Biochemist: Which surface does this 63-residue minibinder cover? The target is NACHT, LRR and PYD domains-containing protein 1a-like from Percomorphaceae, possibly just one domain of it.

Target sequence: MIDSEETSYRFSVQGPGTYQCAVTRLVFNMTQQGQLSYRIIQWDESLLQSAGKTPAGPLYSIQCSEDAVSQLHLPHCETQPELITGGLSVVHFTDDGMSILEPLLITNTHVVVDVHHFSAFWLGVGSI

Starting binder: QKKLPPIAVFVDLSNVKDPKERERIRKEAIKEAKKLKKEYPDAYVYVIYSLDGKQIEEGIEDN

Folding the sequences together gives this model.
Amino acid sequence: MIDSEETSYRFSVQGPGTYQCAVTRLVFNMTQQGQLSYRIIQWDESLLQSAGKTPAGPLYSIQCSEDAVSQLHLPHCETQPELITGGLSVVHFTDDGMSILEPLLITNTHVVVDVHHFSAFWLGVGSI
Amino acid sequence: QKKLPPIAVFVDLSNVKDPKERERIRKEAIKEAKKLKKEYPDAYVYVIYSLDGKQIEEGIEDN
Repeated sequence: MIDSEETSYRFSVQGPGTYQCAVTRLVFNMTQQGQLSYRIIQWDESLLQSAGKTPAGPLYSIQCSEDAVSQLHLPHCETQPELITGGLSVVHFTDDGMSILEPLLITNTHVVVDVHHFSAFWLGVGSI
Repeated sequence: QKKLPPIAVFVDLSNVKDPKERERIRKEAIKEAKKLKKEYPDAYVYVIYSLDGKQIEEGIEDN
């Protein structure tokens, strides 16, 4: 695995569409063009533990040059996600702290969330 | 008659120095794109490679 603090992924999106990264497995639903920059960062274990959660996938720091990302699909590690409805959630870190985003959809591989009006955000999947 | 938005599989190869690893990753991206084309046959599916600020696109055909 690449050291997350030294590795940044950059990609120029040319228009609306669904964009899937082959390496990180992140998926972006884009409404317009924009420049994506993202990397994997370390979870803050004390904050996560305070919400009664453990990591269920990488924590990502994501930036886009435009307000162009409508939905984000975050990879997760849960083997039977259908059996734990409400057990997977998306943890969102902002300047104001930590919040929990409700998934739109949980698949065998990804959790989907709305990320309207985000230009920079830190997101990852957490599990009870 | 709705047209599906395009679906791209992209990879940033700037962090991968070994040409053999770049080729392996490219092949994996193509394999994933072909899987997506089967799942969404009405969508335009393609692969994008990014290296040092340059991007190259490759379409996925049905055969």

Structural biologist: It covers the strands and loops near the target's N-terminus. The binder's first strand pairs, backbone to backbone, with the target's T18, Q20 and A22, beside a patch that includes the target's F11, Y19 and C21. Every structure and binding outcome here is a computer prediction, not a measurement.

Biochemist: The first round swaps the binder's F10→Y. That first-strand phenylalanine packs against the target's F11, Y19, Q20, C21, F28 and Y38. Is tyrosine an upgrade?

Structural biologist: No, it's a large downgrade in predicted binding, with no reliable placement on the target. The added hydroxyl may be hard to accommodate in such a greasy patch.

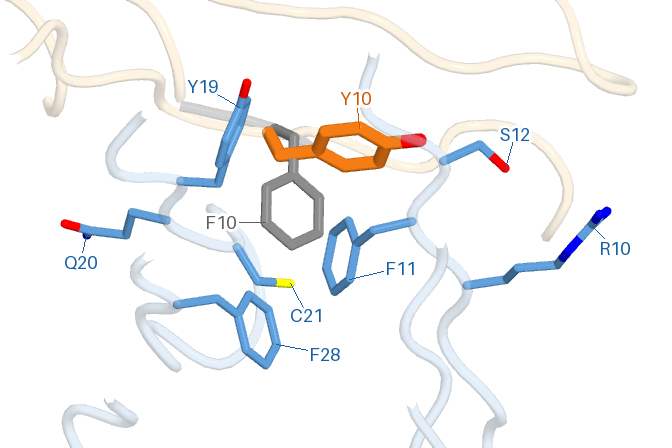
The binder's F10→Y near the target's F11, Y19, C21 and F28, with the old side chain gray, the new one orange and target residues blue. Here and below, any dashes link polar atoms that lie close in one sampled model; the discussion ignores those that don't recur across predictions.

Biochemist: True or false: F10→H, at the same spot, would outperform the current lead, our starting design.

Structural biologist: False, it's predicted to underperform badly, and its position is uncertain. Histidine keeps a ring, but its polar nitrogens probably suit those hydrophobic neighbours poorly.

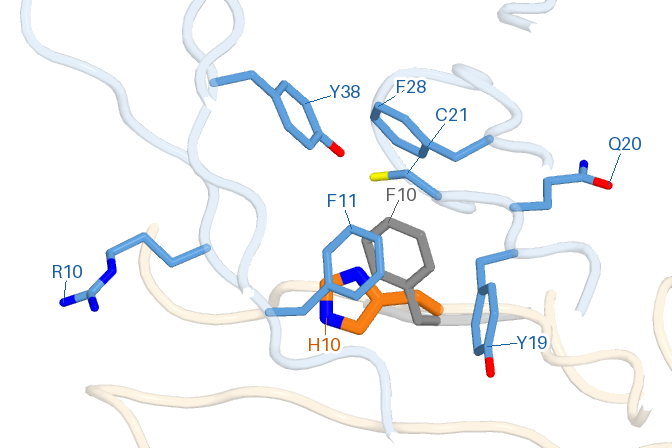
The binder's F10→H with the target's F11, Y19, F28 and Y38.

Biochemist: Q55, in the binder's third strand, rests on the target's F11 and S12 and hydrogen-bonds to the S12 backbone. Does Q55→N help, hurt or stay neutral?

Structural biologist: Neutral, as modelled, so Q55 stays. The shorter amide keeps the hydrogen bond but loses the packing. Elsewhere, the binder's D12 and S50 settle against the target's R10 and F11 respectively, while its P6 loses a backbone bond to the target's T18. These changes may cancel out.

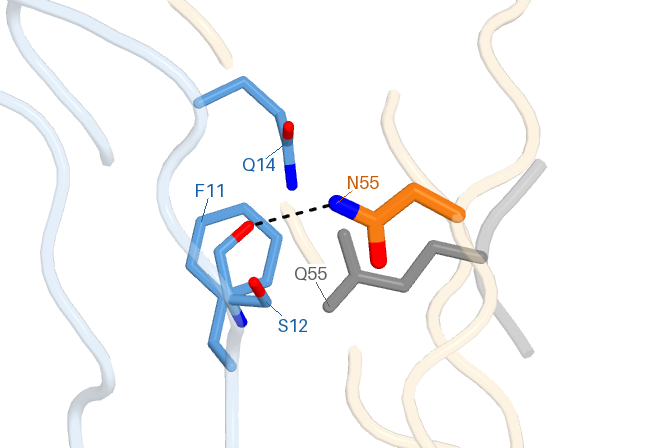
The binder's Q55→N with the target's F11, S12 and Q14.

Biochemist: What does swapping that same glutamine, Q55→M, do to the strength of the complex?

Structural biologist: It's predicted to weaken it. Methionine still lies against the target's F11, but its side chain cannot replace the hydrogen bond to S12, which likely explains the loss.

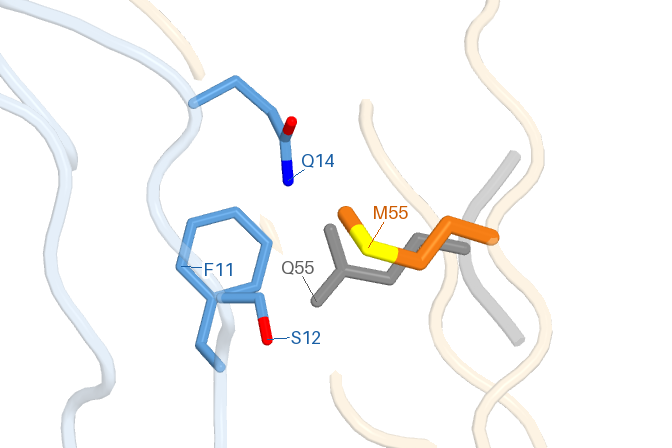
The binder's Q55→M beside the target's F11 and S12.

Biochemist: Is F10→E, back at the binder residue facing the target's aromatic cluster, an upgrade?

Structural biologist: No, the prediction is a steep downgrade, without a trustworthy bound arrangement. Burying a carboxylate there would presumably mean stripping away its water for little return.

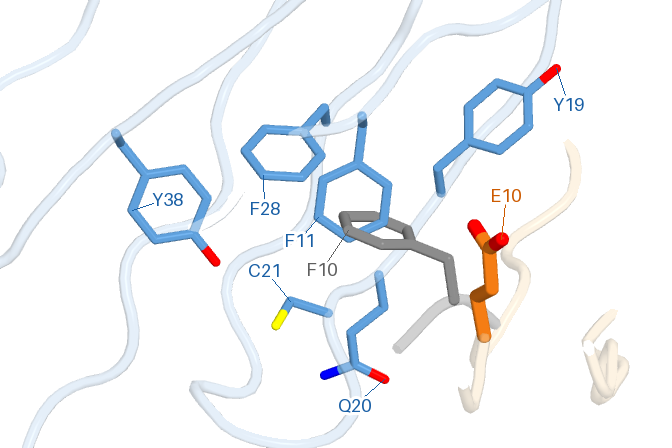
The binder's F10→E among the target's F11, Y19, C21, F28 and Y38.

Biochemist: E32, on the binder's helix, hydrogen-bonds to the target's Q20. True or false: E32→D would outperform the current lead.

Structural biologist: False, the two are expected to roughly tie, and E32 stays. Aspartate, one carbon shorter, only grazes the target's Q20 and A22. That suggests the hydrogen bond contributes little.

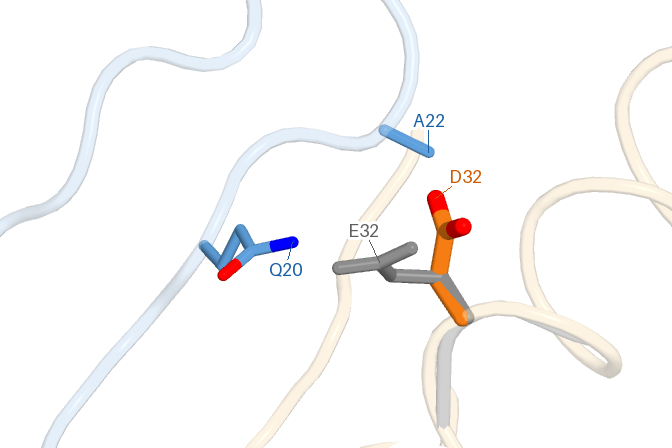
The binder's E32→D with the target's Q20 and A22.

Biochemist: The binder's I48, in the second strand, sits against the target's F11 and Y19. How do you rate I48→W?

Structural biologist: It hurts predicted binding severely, leaving no dependable model of the complex. Tryptophan is hydrophobic too, but perhaps too bulky for the space isoleucine fills.

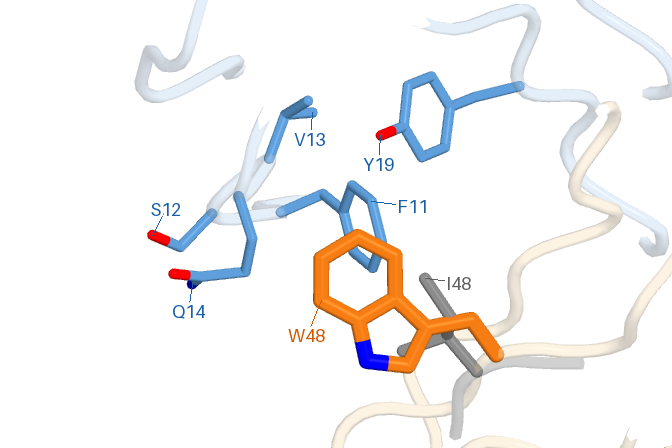
The binder's I48→W near the target's F11, Q14 and Y19.

Biochemist: D12, in the binder's first strand, hydrogen-bonds to the backbone of the target's R10. What does D12→N do to the complex?

Structural biologist: It weakens it greatly in the prediction, and the docking becomes uncertain. Asparagine is nearly the same shape, so the lost charge or altered hydrogen bonding could matter, but there are no reliable contacts to check.

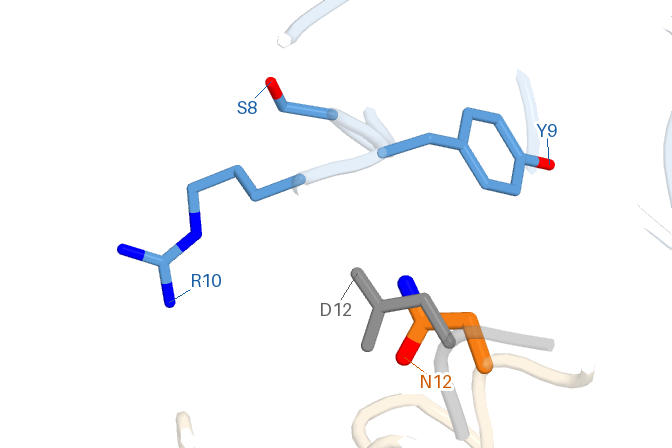
The binder's D12→N with the target's S8, Y9 and R10.

Biochemist: The binder's V9, on the same strand, touches the target's A22. Is V9→M an upgrade?

Structural biologist: No, it's a predicted downgrade, although methionine reaches the target's Q20 as well as A22. The contacts don't explain that. Possibly the strand prefers valine, whose branched side chain favors an extended backbone.

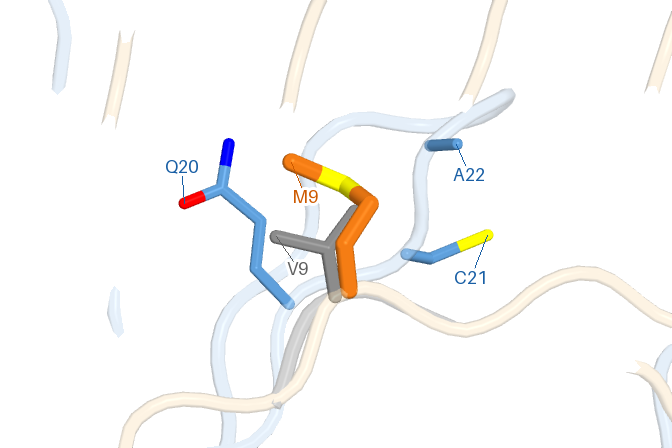
The binder's V9→M with the target's Q20, C21 and A22.

Biochemist: True or false: D12→A, replacing the binder side chain that reaches the target's R10 backbone, would outperform the current lead.

Structural biologist: False, it's predicted to fall far behind, with no convincing pose. Alanine presumably gives up that hydrogen bond and offers too little in exchange.

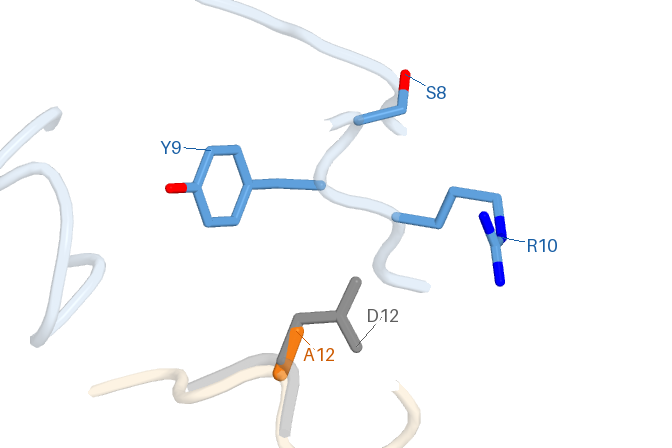
The binder's D12→A, laid onto the earlier design's pose, with the target's S8, Y9 and R10.

Biochemist: Rate F10→W, at the binder position surrounded by the target's F11, Y19 and their neighbours.

Structural biologist: It hurts in the prediction, though less than tyrosine, histidine or glutamate there. Its placement is still doubtful. The double ring may offer suitable hydrophobic surface but too much volume.

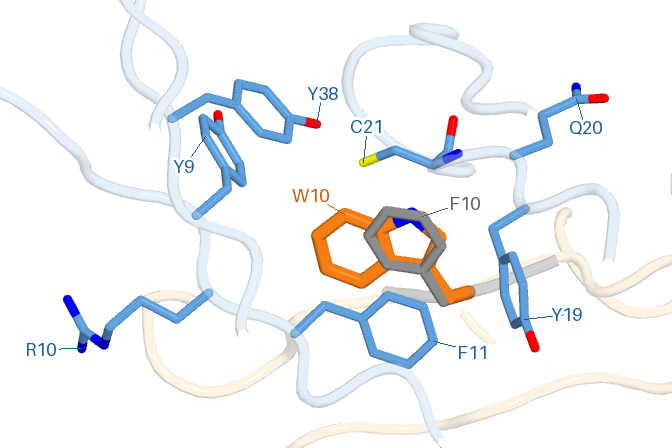
The binder's F10→W near the target's F11, Y19, C21 and Y38.

Biochemist: S50, in the binder's second strand, only brushes the target's R10. What does S50→Q do to the complex?

Structural biologist: It's predicted to strengthen it, and this becomes the current lead. Glutamine hydrogen-bonds to the backbone of the target's R10 and S12 and packs against F11. Its longer reach apparently outweighs some lost packing, of the binder's N15 on the target's T7 and the binder's Q55 on the target's F11 and S12.

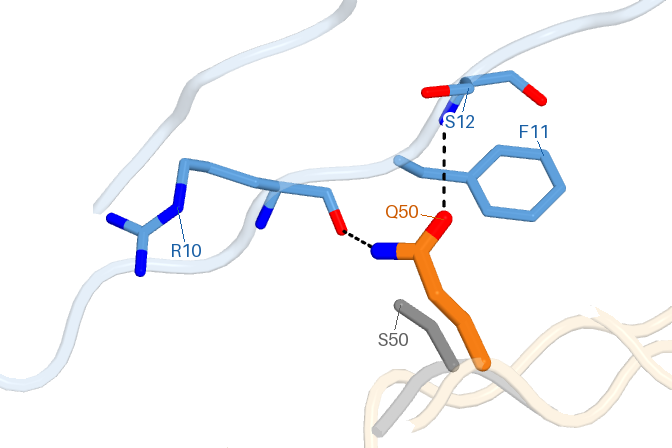
The binder's S50→Q with the target's R10, F11 and S12.

Biochemist: With Q50 in place, is the binder's F10→L, in that same aromatic patch, an upgrade?

Structural biologist: Yes, it's a predicted upgrade, and the current lead now carries both swaps. Leucine keeps the backbone bonds to the target's Q20 and A22 and packs on F11, Y19 and Q20. It touches fewer residues itself, but the binder's D12 now meets the target's Y9 and F11, and the binder's L36 meets the target's Q20. A compact, wholly nonpolar side chain may let the surfaces sit closer, although the other replacements here were made without Q50.

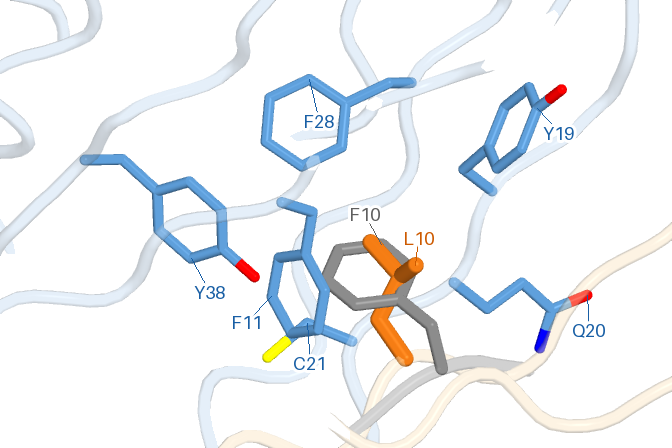
The binder's F10→L among the target's F11, Y19, Q20 and C21.

Biochemist: The neighbouring binder residue, V11, lightly touches the target's F11 and A22. True or false: V11→S would outperform the current lead.

Structural biologist: False, it's expected to underperform. Serine just skims the target's F11, while the binder's L10 gains contact with the target's F28. Those shifts explain little, so valine may mainly support the binder's own strand.

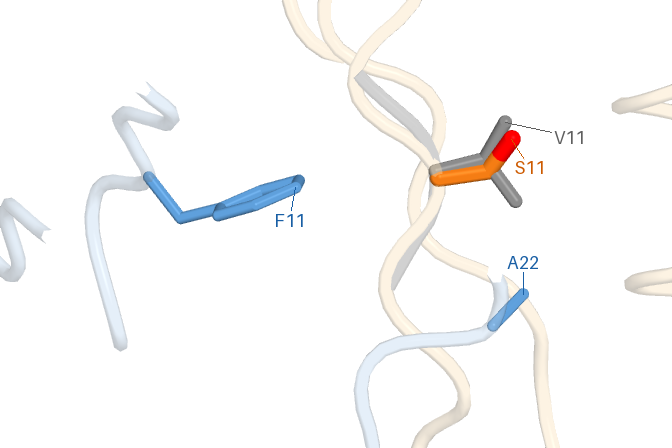
The binder's V11→S with the target's F11 and A22.

Biochemist: In the current lead, the binder's Q55 lies against the target's S12 and hydrogen-bonds to its backbone. Rate Q55→E.

Structural biologist: It hurts predicted binding. Yet glutamate keeps both contacts and adds packing on the target's F11, and the binder's P6 touches the target's G17. The contacts don't account for the drop, though partly burying a charge might.

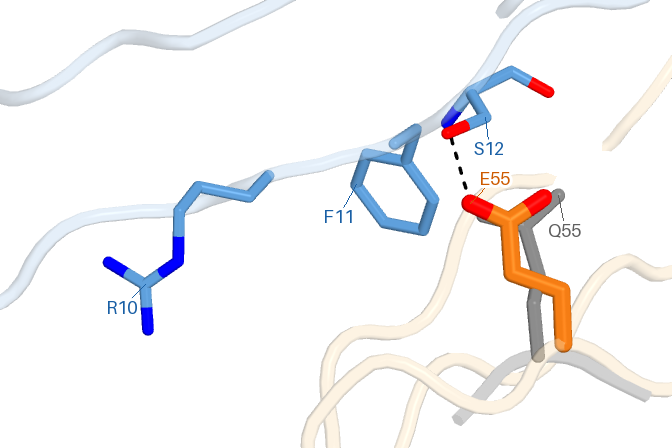
The binder's Q55→E with the target's R10, F11 and S12.

Biochemist: The binder's D12 now packs on the target's Y9 and F11 and still bonds to the R10 backbone. What does D12→P do to the complex?

Structural biologist: It strengthens it in the prediction and becomes the current lead. Proline packs on the target's Y9, F11, C21 and V23. The binder's L10 gains contact with the target's C21, and its Q55 with the target's F11. Both the aspartate and the binder's Q50 give up their bonds to the target's R10. The rigid, nonpolar ring probably repays that with packing that asparagine and alanine couldn't supply, though those were tried before Q50 and L10 arrived.

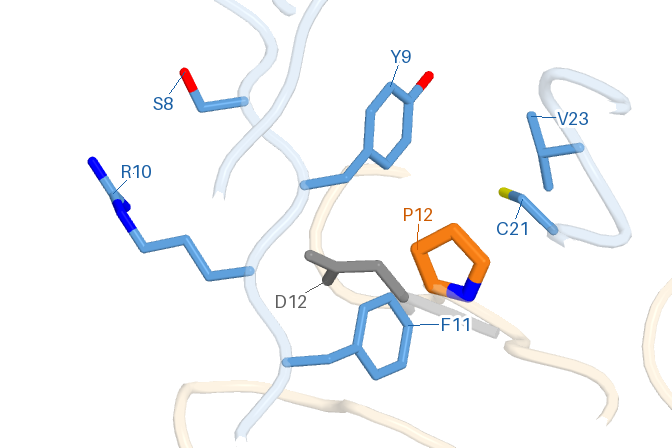
The binder's D12→P with the target's Y9, F11, C21 and V23.

Biochemist: Which design comes out best overall?

Structural biologist: The one carrying S50→Q, F10→L and D12→P. It's predicted to bind far better than the start, with a confidently modelled interface.

Final binder: QKKLPPIAVLVPLSNVKDPKERERIRKEAIKEAKKLKKEYPDAYVYVIYQLDGKQIEEGIEDN

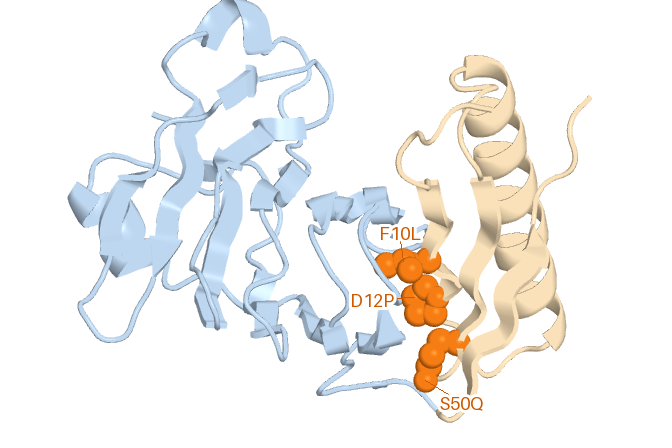
The whole final complex, with the target pale blue, the binder pale orange and side chains that differ from the start as orange spheres.

Biochemist: So what does this target want from a binder?

Structural biologist: The predictions favor a paired strand backed by snug hydrophobic packing. The binder's P6, A8 and L10 make backbone bonds along the target's T18, Q20 and A22. Around the target's F11, they favor compact nonpolar binder residues: leucine at 10, proline at 12 and isoleucine at 48. Uncharged amides suit binder positions 50 and 55, with Q50 resting on the target's F11 in the final model and Q55 bonding to the target's S12 backbone. Valine is preferred at binder positions 9 and 11, while 32 tolerates either acid.

The binder swaps they disfavor are polar or charged groups at 10, tryptophan at 10 or 48, asparagine or alanine at 12, and methionine or glutamate at 55. Extra contacts alone don't guarantee better predicted binding, so the size and polarity of each side chain need to match its surroundings.